Side-chain replacements in a minibinder against a helix-turn-helix regulator

The target was a helix-turn-helix transcriptional regulator from Hyphomicrobiales, possibly a single domain of it: MNIREIFALNLRTMRNAKGLSQEELAHRADVHRTYVSSLERCVYSPTIDMVDSIAKILGVEAFELLVSKRLSSTRKAVKPNSEPSSDL

The starting design was a 92-residue minibinder: SLRAIYDAQDRAYEFIYGLMRQDLSAEESKERVAAMIGEYLGEERYAEMARRELRKVRPRTREELHRELNRVMDLVFDQAIDEEEEAEAAAQ

Co-folded model of the target and the binder:
């Protein structure tokens, strides 16, 4: 995945996790909904300032929007939340 | 295809905008949006997903109804996009 695709996937995933529609995110970022749609479709490349603004709305660090989830998953072979009551 | 799902999402926003200008009850609006979602995505299970989410929605104003209809529509479309991406990745 290229960096636009990584950003688009993370944007949509994190926006959905926050329960925000494209329109609601766009409102908070002071842009049109079609701009958010274009980011998620990989039509536009956001500025660094736009990435930072979106990250603040989503409650994450800006770098988190630019990190591939698939690339980073290999570093988490062991989670700190080992299941204390694994009943099987 | 992903392009088709994204194009349908844009049409879904237009549908909801037009619907909100009609004199409909909140319950009729919910059902029409759920039906549209299933029709645009081509599978009834998406309409059922939308109905389930919309059952939780008790709007006090038309502005709140509009916001919640958009939210549930995007939630269901995001699921369809995730599934299409997984299917395309698996086909590589």
């Amino acid at each position: 995945m290229n960096i636009r695709e990584i950003f688009a996937l993370n944007l949509r995933t994190m926006r959905n996790a926050k329960g925000l529609s494209q329109e609601e995110l766009a409102h908070r970022a002071d842009v049109h909904r079609t701009y958010v749609s274009s980011l998620e479709r990989c039509v536009y490349s956001p500025t660094i300032d736009m990435v930072d603004s979106i990250a603040k709305i989503l409650g994450v660090e800006a770098f988190e929007l630019l990190v591939s989830k698939r690339l980073s998953s290999t570093r988490k072979a062991v989670k700190p939340n080992s299941e204390p009551s694994s009943d099987l | 295809s992903l392009r088709a799902i994204y194009d349908a999402q844009d049409r879904a926003y237009e549908f909801i905008y037009g619907l909100m200008r009609q004199d409909l009850s909140a319950e009729e609006s919910k059902e029409r949006v759920a039906a549209m979602i299933g029709e645009y995505l081509g599978e009834e299970r998406y309409a059922e997903m939308a109905r389930r989410e919309l059952r939780k929605v008790r709007p006090r104003t038309r502005e709140e109804l509009h916001r919640e209809l958009n939210r549930v529509m995007d939630l269901v479309f995001d699921q369809a996009i995730d599934e299409e991406e997984e299917a395309e990745a698996a086909a590589q």

The site was mostly helical and rich in arginine. On binder helix 1, D7 formed a salt bridge with target R41, D10 paired with R33 and R41, Y6 lay against E40 and R41, and Y13 reached Q22 and R33. On binder helix 4, D74 paired with target R15, while D78, I81, D82 and E85 gathered around R12. Binder N70 and R71 met target E23 and G19, respectively.

All structures and effects on binding were computed, and none was measured. Each round was compared with the parent sequence, the best design up to that point.

In round 1, when R to Q at position 3 and E to A at position 85 were introduced together, predicted binding improved greatly. On helix 1, binder Q3 only grazed target R41, as the arginine had. On helix 4, A85 gave up the glutamate's salt bridge with target R12 and made no lasting contact. The contacts did not explain the gain, and this round alone could not assign it to either replacement. Both were carried forward.

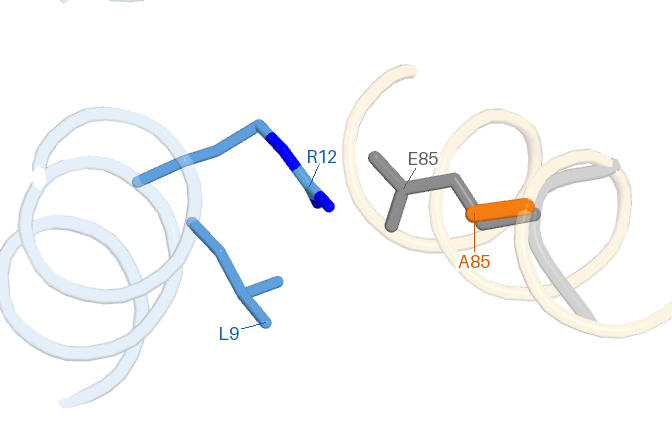
E to A at position 85 beside target L9 and R12, with the old side chain gray, the new one orange and target residues blue. The close-ups each come from a single predicted structure, whose polar contacts are dashed; the text follows the consensus of the predictions, so the two can differ.

Round 2, N to I at position 70 on helix 4, was predicted to disfavor complex formation strongly. Binder N70 had hydrogen-bonded to target E23, whereas isoleucine only brushed S21 and E23, and binder R71 lost its contact with target G19. A nonpolar side chain probably suited this polar patch poorly. The parent sequence was kept.

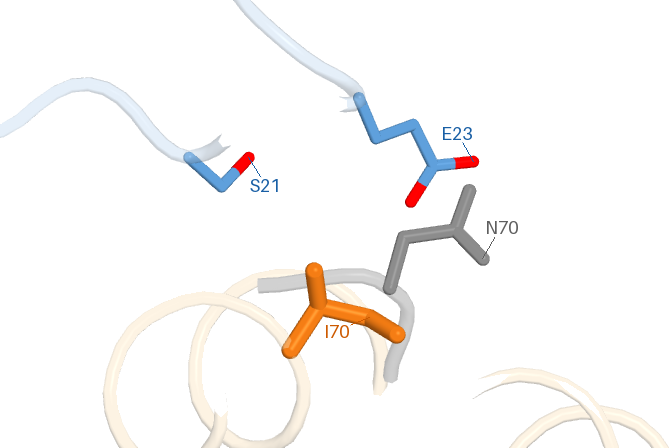
N to I at position 70, with target S21 and E23.

In round 3, D to L at position 82 on helix 4 produced weaker predicted binding. The salt bridge with target R12 vanished, and leucine found no stable partner. Hydrogen bonds from binder Y6 to the target E40 backbone and from the binder D78 backbone to target R12 also disappeared, suggesting that the aspartate helped seat its surroundings. D82 stayed.

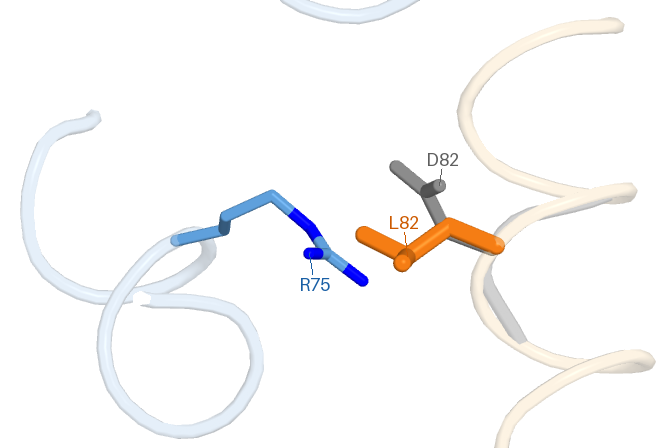
D to L at position 82, with the old binder laid onto the new pose and target R75 drawn.

With D to E at position 78 in round 4, modelled binding weakened sharply. In the parent sequence, this helix 4 aspartate lay against target R12 and N16, hydrogen-bonded to R12 through its backbone and formed a salt bridge with R15, despite the like-charged E40 nearby. The variant could not be placed reliably on the target. Since the charge was unchanged, the extra methylene may have pushed the carboxylate out of register. The replacement was dropped.

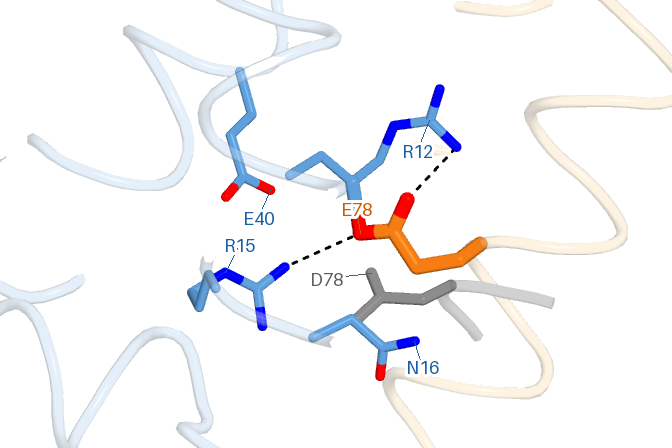
D to E at position 78, with target R12, R15, N16 and E40.

Round 5 tried D to Y at position 78, and the better predicted binder was the parent sequence. The ring rested against target R12, T13 and N16, but the salt bridge with R15 was gone. Binder Y6 traded its hydrogen bond to the target E40 backbone for one to R12, and binder D82 lost its pairing with R12. Packing seemed to compensate in part, as the setback was smaller than with glutamate, but aspartate remained the best fit.

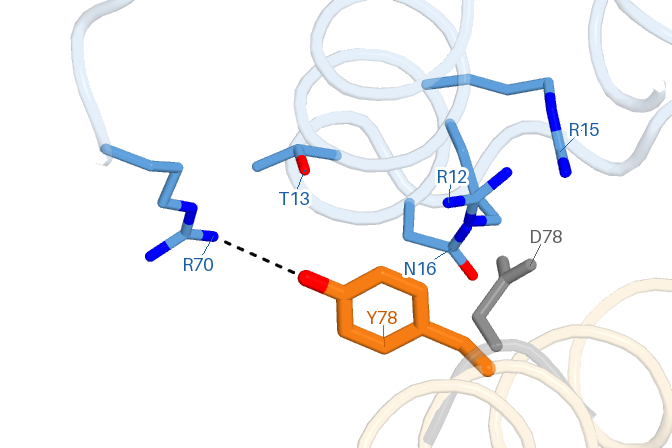
D to Y at position 78, with target R12, T13, R15, N16 and R70.

The round 6 variant, R to L at position 71 with L to A at position 75, showed much reduced binding in the model. Both sat on helix 4. Binder L71 lay against target S21 and E24 instead of G19, and A75 lost the leucine's faint touch on target N16. Binder D78 was no longer close to target E40, so the helix may have shifted. The loss could not be pinned on either replacement, and neither was kept.

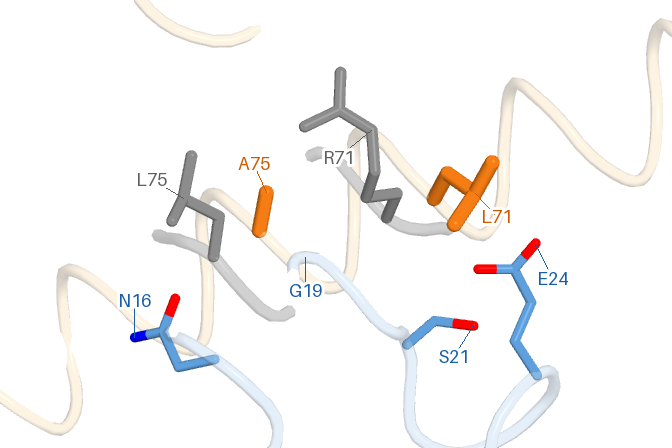
R to L at position 71 and L to A at position 75, with target N16, G19, S21 and E24.

When N to F at position 70 was introduced in round 7, predicted binding fell steeply. The ring could not supply the asparagine's hydrogen bond to target E23, and no dependable pose emerged. Together with the isoleucine result, this suggested that hydrophobic bulk was unwelcome here. N70 was retained.

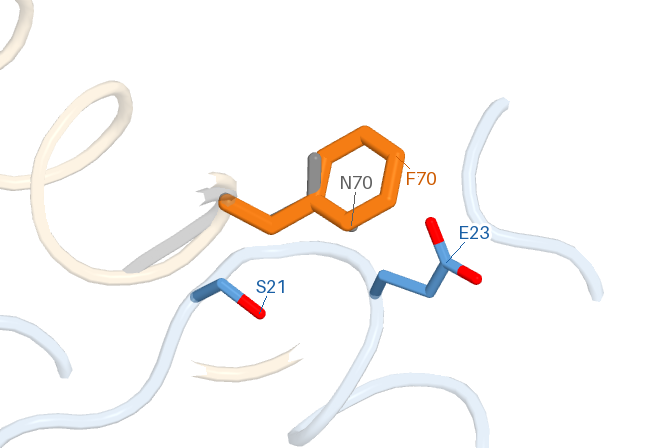
N to F at position 70, with the variant laid onto the earlier pose beside target S21 and E23.

Round 8, D to E at position 82, likely disfavored complex formation. The aspartate's salt bridge with target R12 dwindled to a glancing contact. As at position 78, keeping the charge was not enough, and side-chain length appeared to matter. The parent sequence stood.

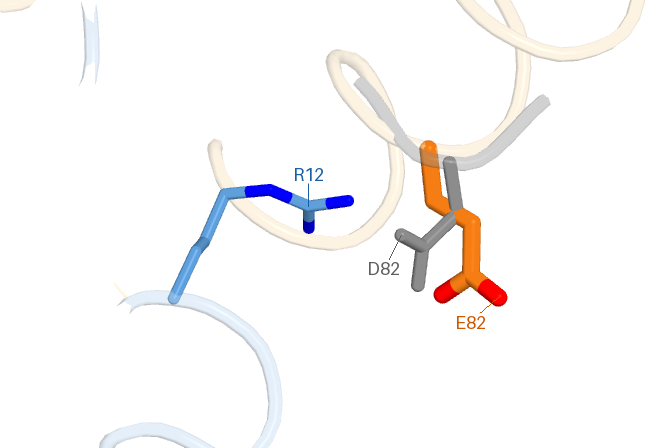
D to E at position 82, with target R12.

In round 9, D to N at position 10 on helix 1 produced far weaker predicted binding. Binder D10 had bridged target R33 and R41, and without it the model gave no trustworthy arrangement. Asparagine has nearly the same shape but is neutral, so the negative charge was probably what these arginines needed. D10 stayed.

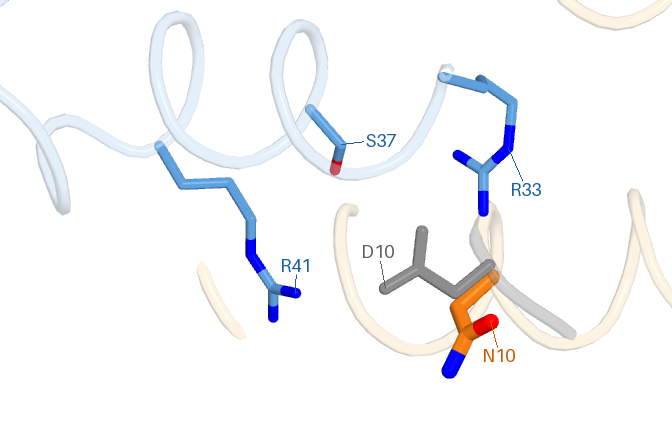
D to N at position 10, with the variant laid onto the earlier pose beside target R33, S37 and R41.

With Q to R at position 3 in round 10, predicted binding held about steady. Either residue only skimmed target R41, and a salt bridge gained between binder D78 and target R12 brought no clear benefit. Because this restored the starting arginine while keeping A85, it pointed to E to A at position 85 as the source of the round 1 gain. Q3 remained in the parent sequence.

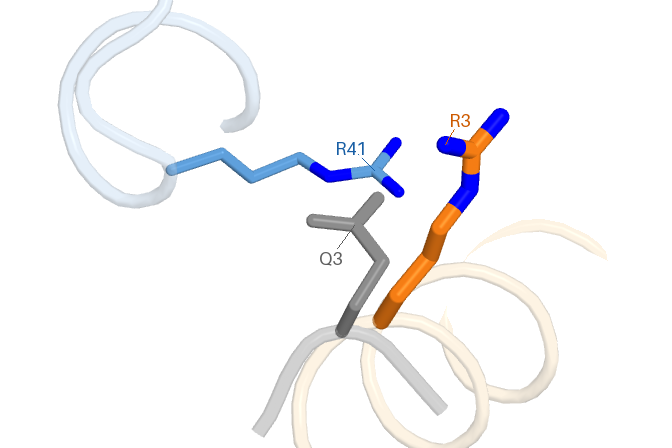
Q to R at position 3, with target R41.

Round 11 made Y to Q at position 13 on helix 1, and the better predicted binder, by a wide margin, was the parent sequence. Binder Y13 had nestled against target Q22, E23 and R33 while hydrogen-bonding to the backbone of Q22 and E23. The variant found no reliable placement. Glutamine can form hydrogen bonds too, but presumably lacked the ring's reach and flat surface. Y13 was kept.

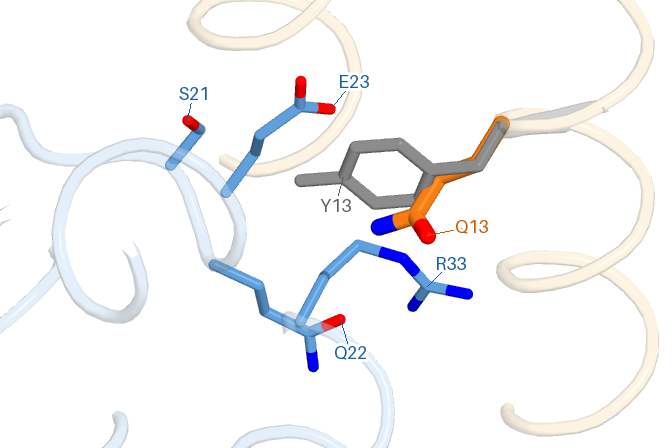
Y to Q at position 13, with the variant laid onto the earlier pose beside target S21, Q22, E23 and R33.

The round 12 variant, Q to E at position 3, showed improved binding in the model. A marginal contact with target R41 became a salt bridge, although binder Y6 lost its hydrogen bond to the target E40 backbone. Glutamine and arginine had been interchangeable here, so the benefit probably came from a carboxylate able to engage R41. This variant became the parent sequence.

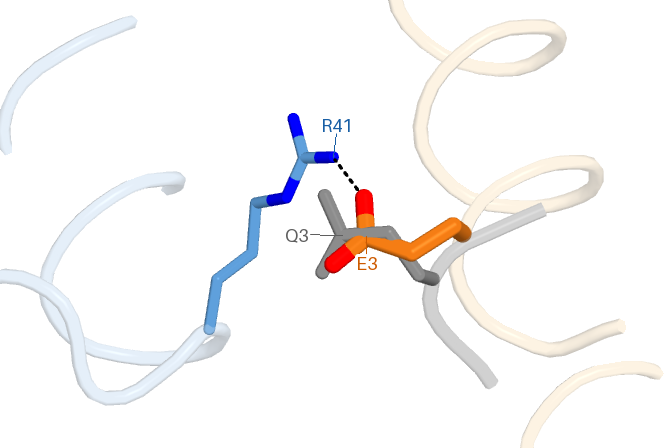
Q to E at position 3, with target R41.

When I to N at position 81 was introduced in round 13, predicted binding was greatly weakened. On helix 4, binder I81 had leaned on target R12, and the variant had no well-defined pose. Arginine offers nonpolar surface along its side chain, which asparagine probably covered poorly, and asparagine is also less favorable in a helix. I81 stayed.

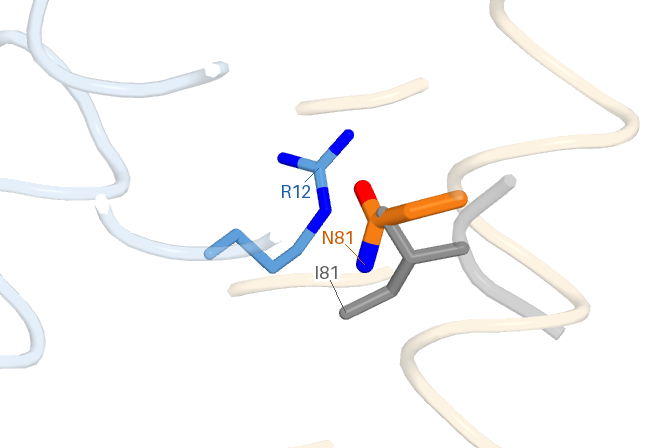
I to N at position 81, with target R12.

Round 14, D to M at position 82, was predicted to disfavor complex formation. Methionine reached target L9 but gave up the salt bridge with R12, and the binder D78 backbone lost its hydrogen bond to R12. Leucine, glutamate and methionine had each lost the salt bridge and fallen short, suggesting that this position needed a short acid. The replacement was dropped.

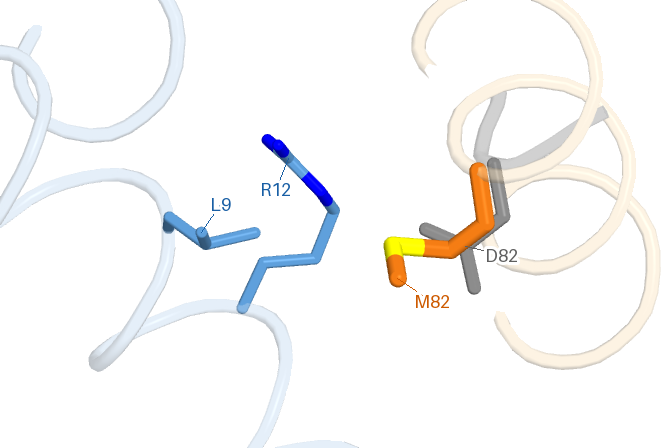
D to M at position 82, with target L9 and R12.

In round 15, E to L at position 3 with Y to R at position 6 produced much weaker predicted binding. Binder E3 had paired with target R41 and Y6 had rested against it, and the variant could not be positioned with confidence. Removing an acid and adding a positive charge near R41 may have been unfavorable, but the effects were not separated. Neither replacement was kept.

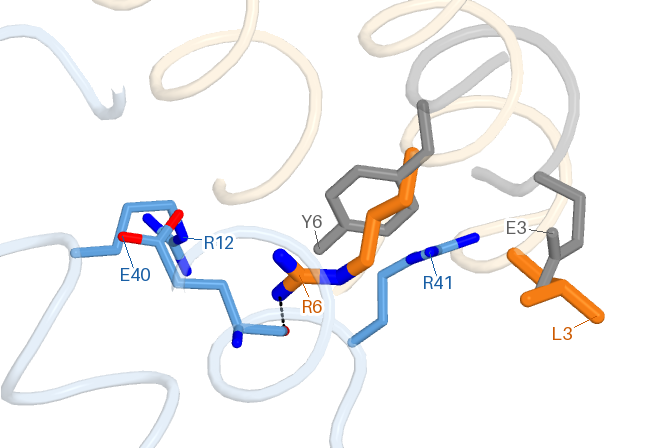
E to L at position 3 and Y to R at position 6, with target R12, E40 and R41.

With A to M at position 85 in round 16, predicted binding improved. Alanine had made no lasting contact, whereas methionine lightly touched target L9 and R12. Such slight contacts only partly explained the gain, but the order of methionine over alanine over glutamate suggested a preference for uncharged, nonpolar residues here. M85 was carried forward.

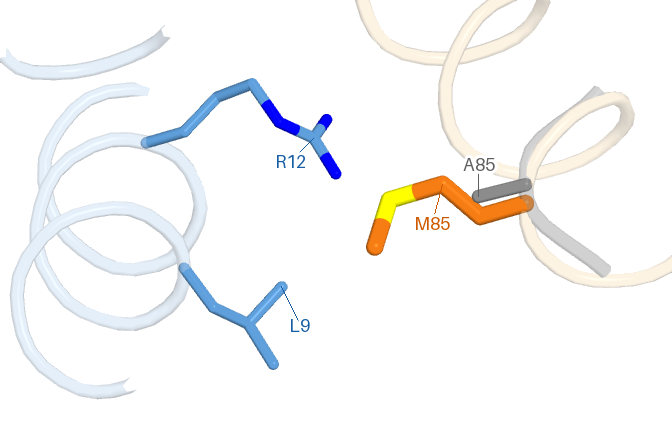
A to M at position 85, with target L9 and R12.

The round 16 variant was the best design overall, with a confidently modelled interface and far better predicted binding than the start. It differed by R to E at position 3 and E to M at position 85: SLEAIYDAQDRAYEFIYGLMRQDLSAEESKERVAAMIGEYLGEERYAEMARRELRKVRPRTREELHRELNRVMDLVFDQAIDEEMEAEAAAQ

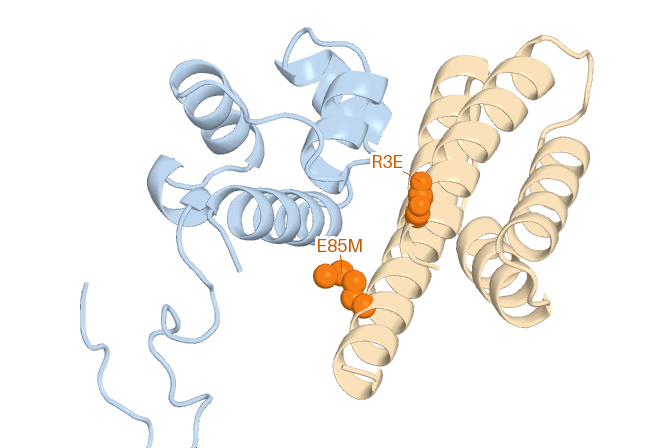
The whole final complex, with the target pale blue, the binder pale orange and the side chains that differ from the start as orange spheres.

For this target, the predictions favored acids placed precisely against its arginines: binder D10 at R33 and R41, D78 at R12 and R15, and D82 at R12. Binder D7 and D74 also held salt bridges, with target R41 and R15, but were never varied. Glutamate was preferred at position 3 and asparagine at position 70, although neither the E3 salt bridge nor the N70 hydrogen bond was among the final model's firm contacts. Around the charges, the predictions favored an aromatic ring at position 13 against target Q22, E23 and R33, a hydrophobic residue at position 81 against R12, and methionine at position 85 near L9. Binder Y6 and R71 also lay at the interface but were only changed alongside other residues.

The predictions argued against neutralizing D10, lengthening D78 or D82 to glutamate, putting hydrophobic bulk at positions 70, 78 or 82, and swapping Y13 or I81 for a polar amide. They also did not reward every salt bridge, since position 85 fared better without its acid.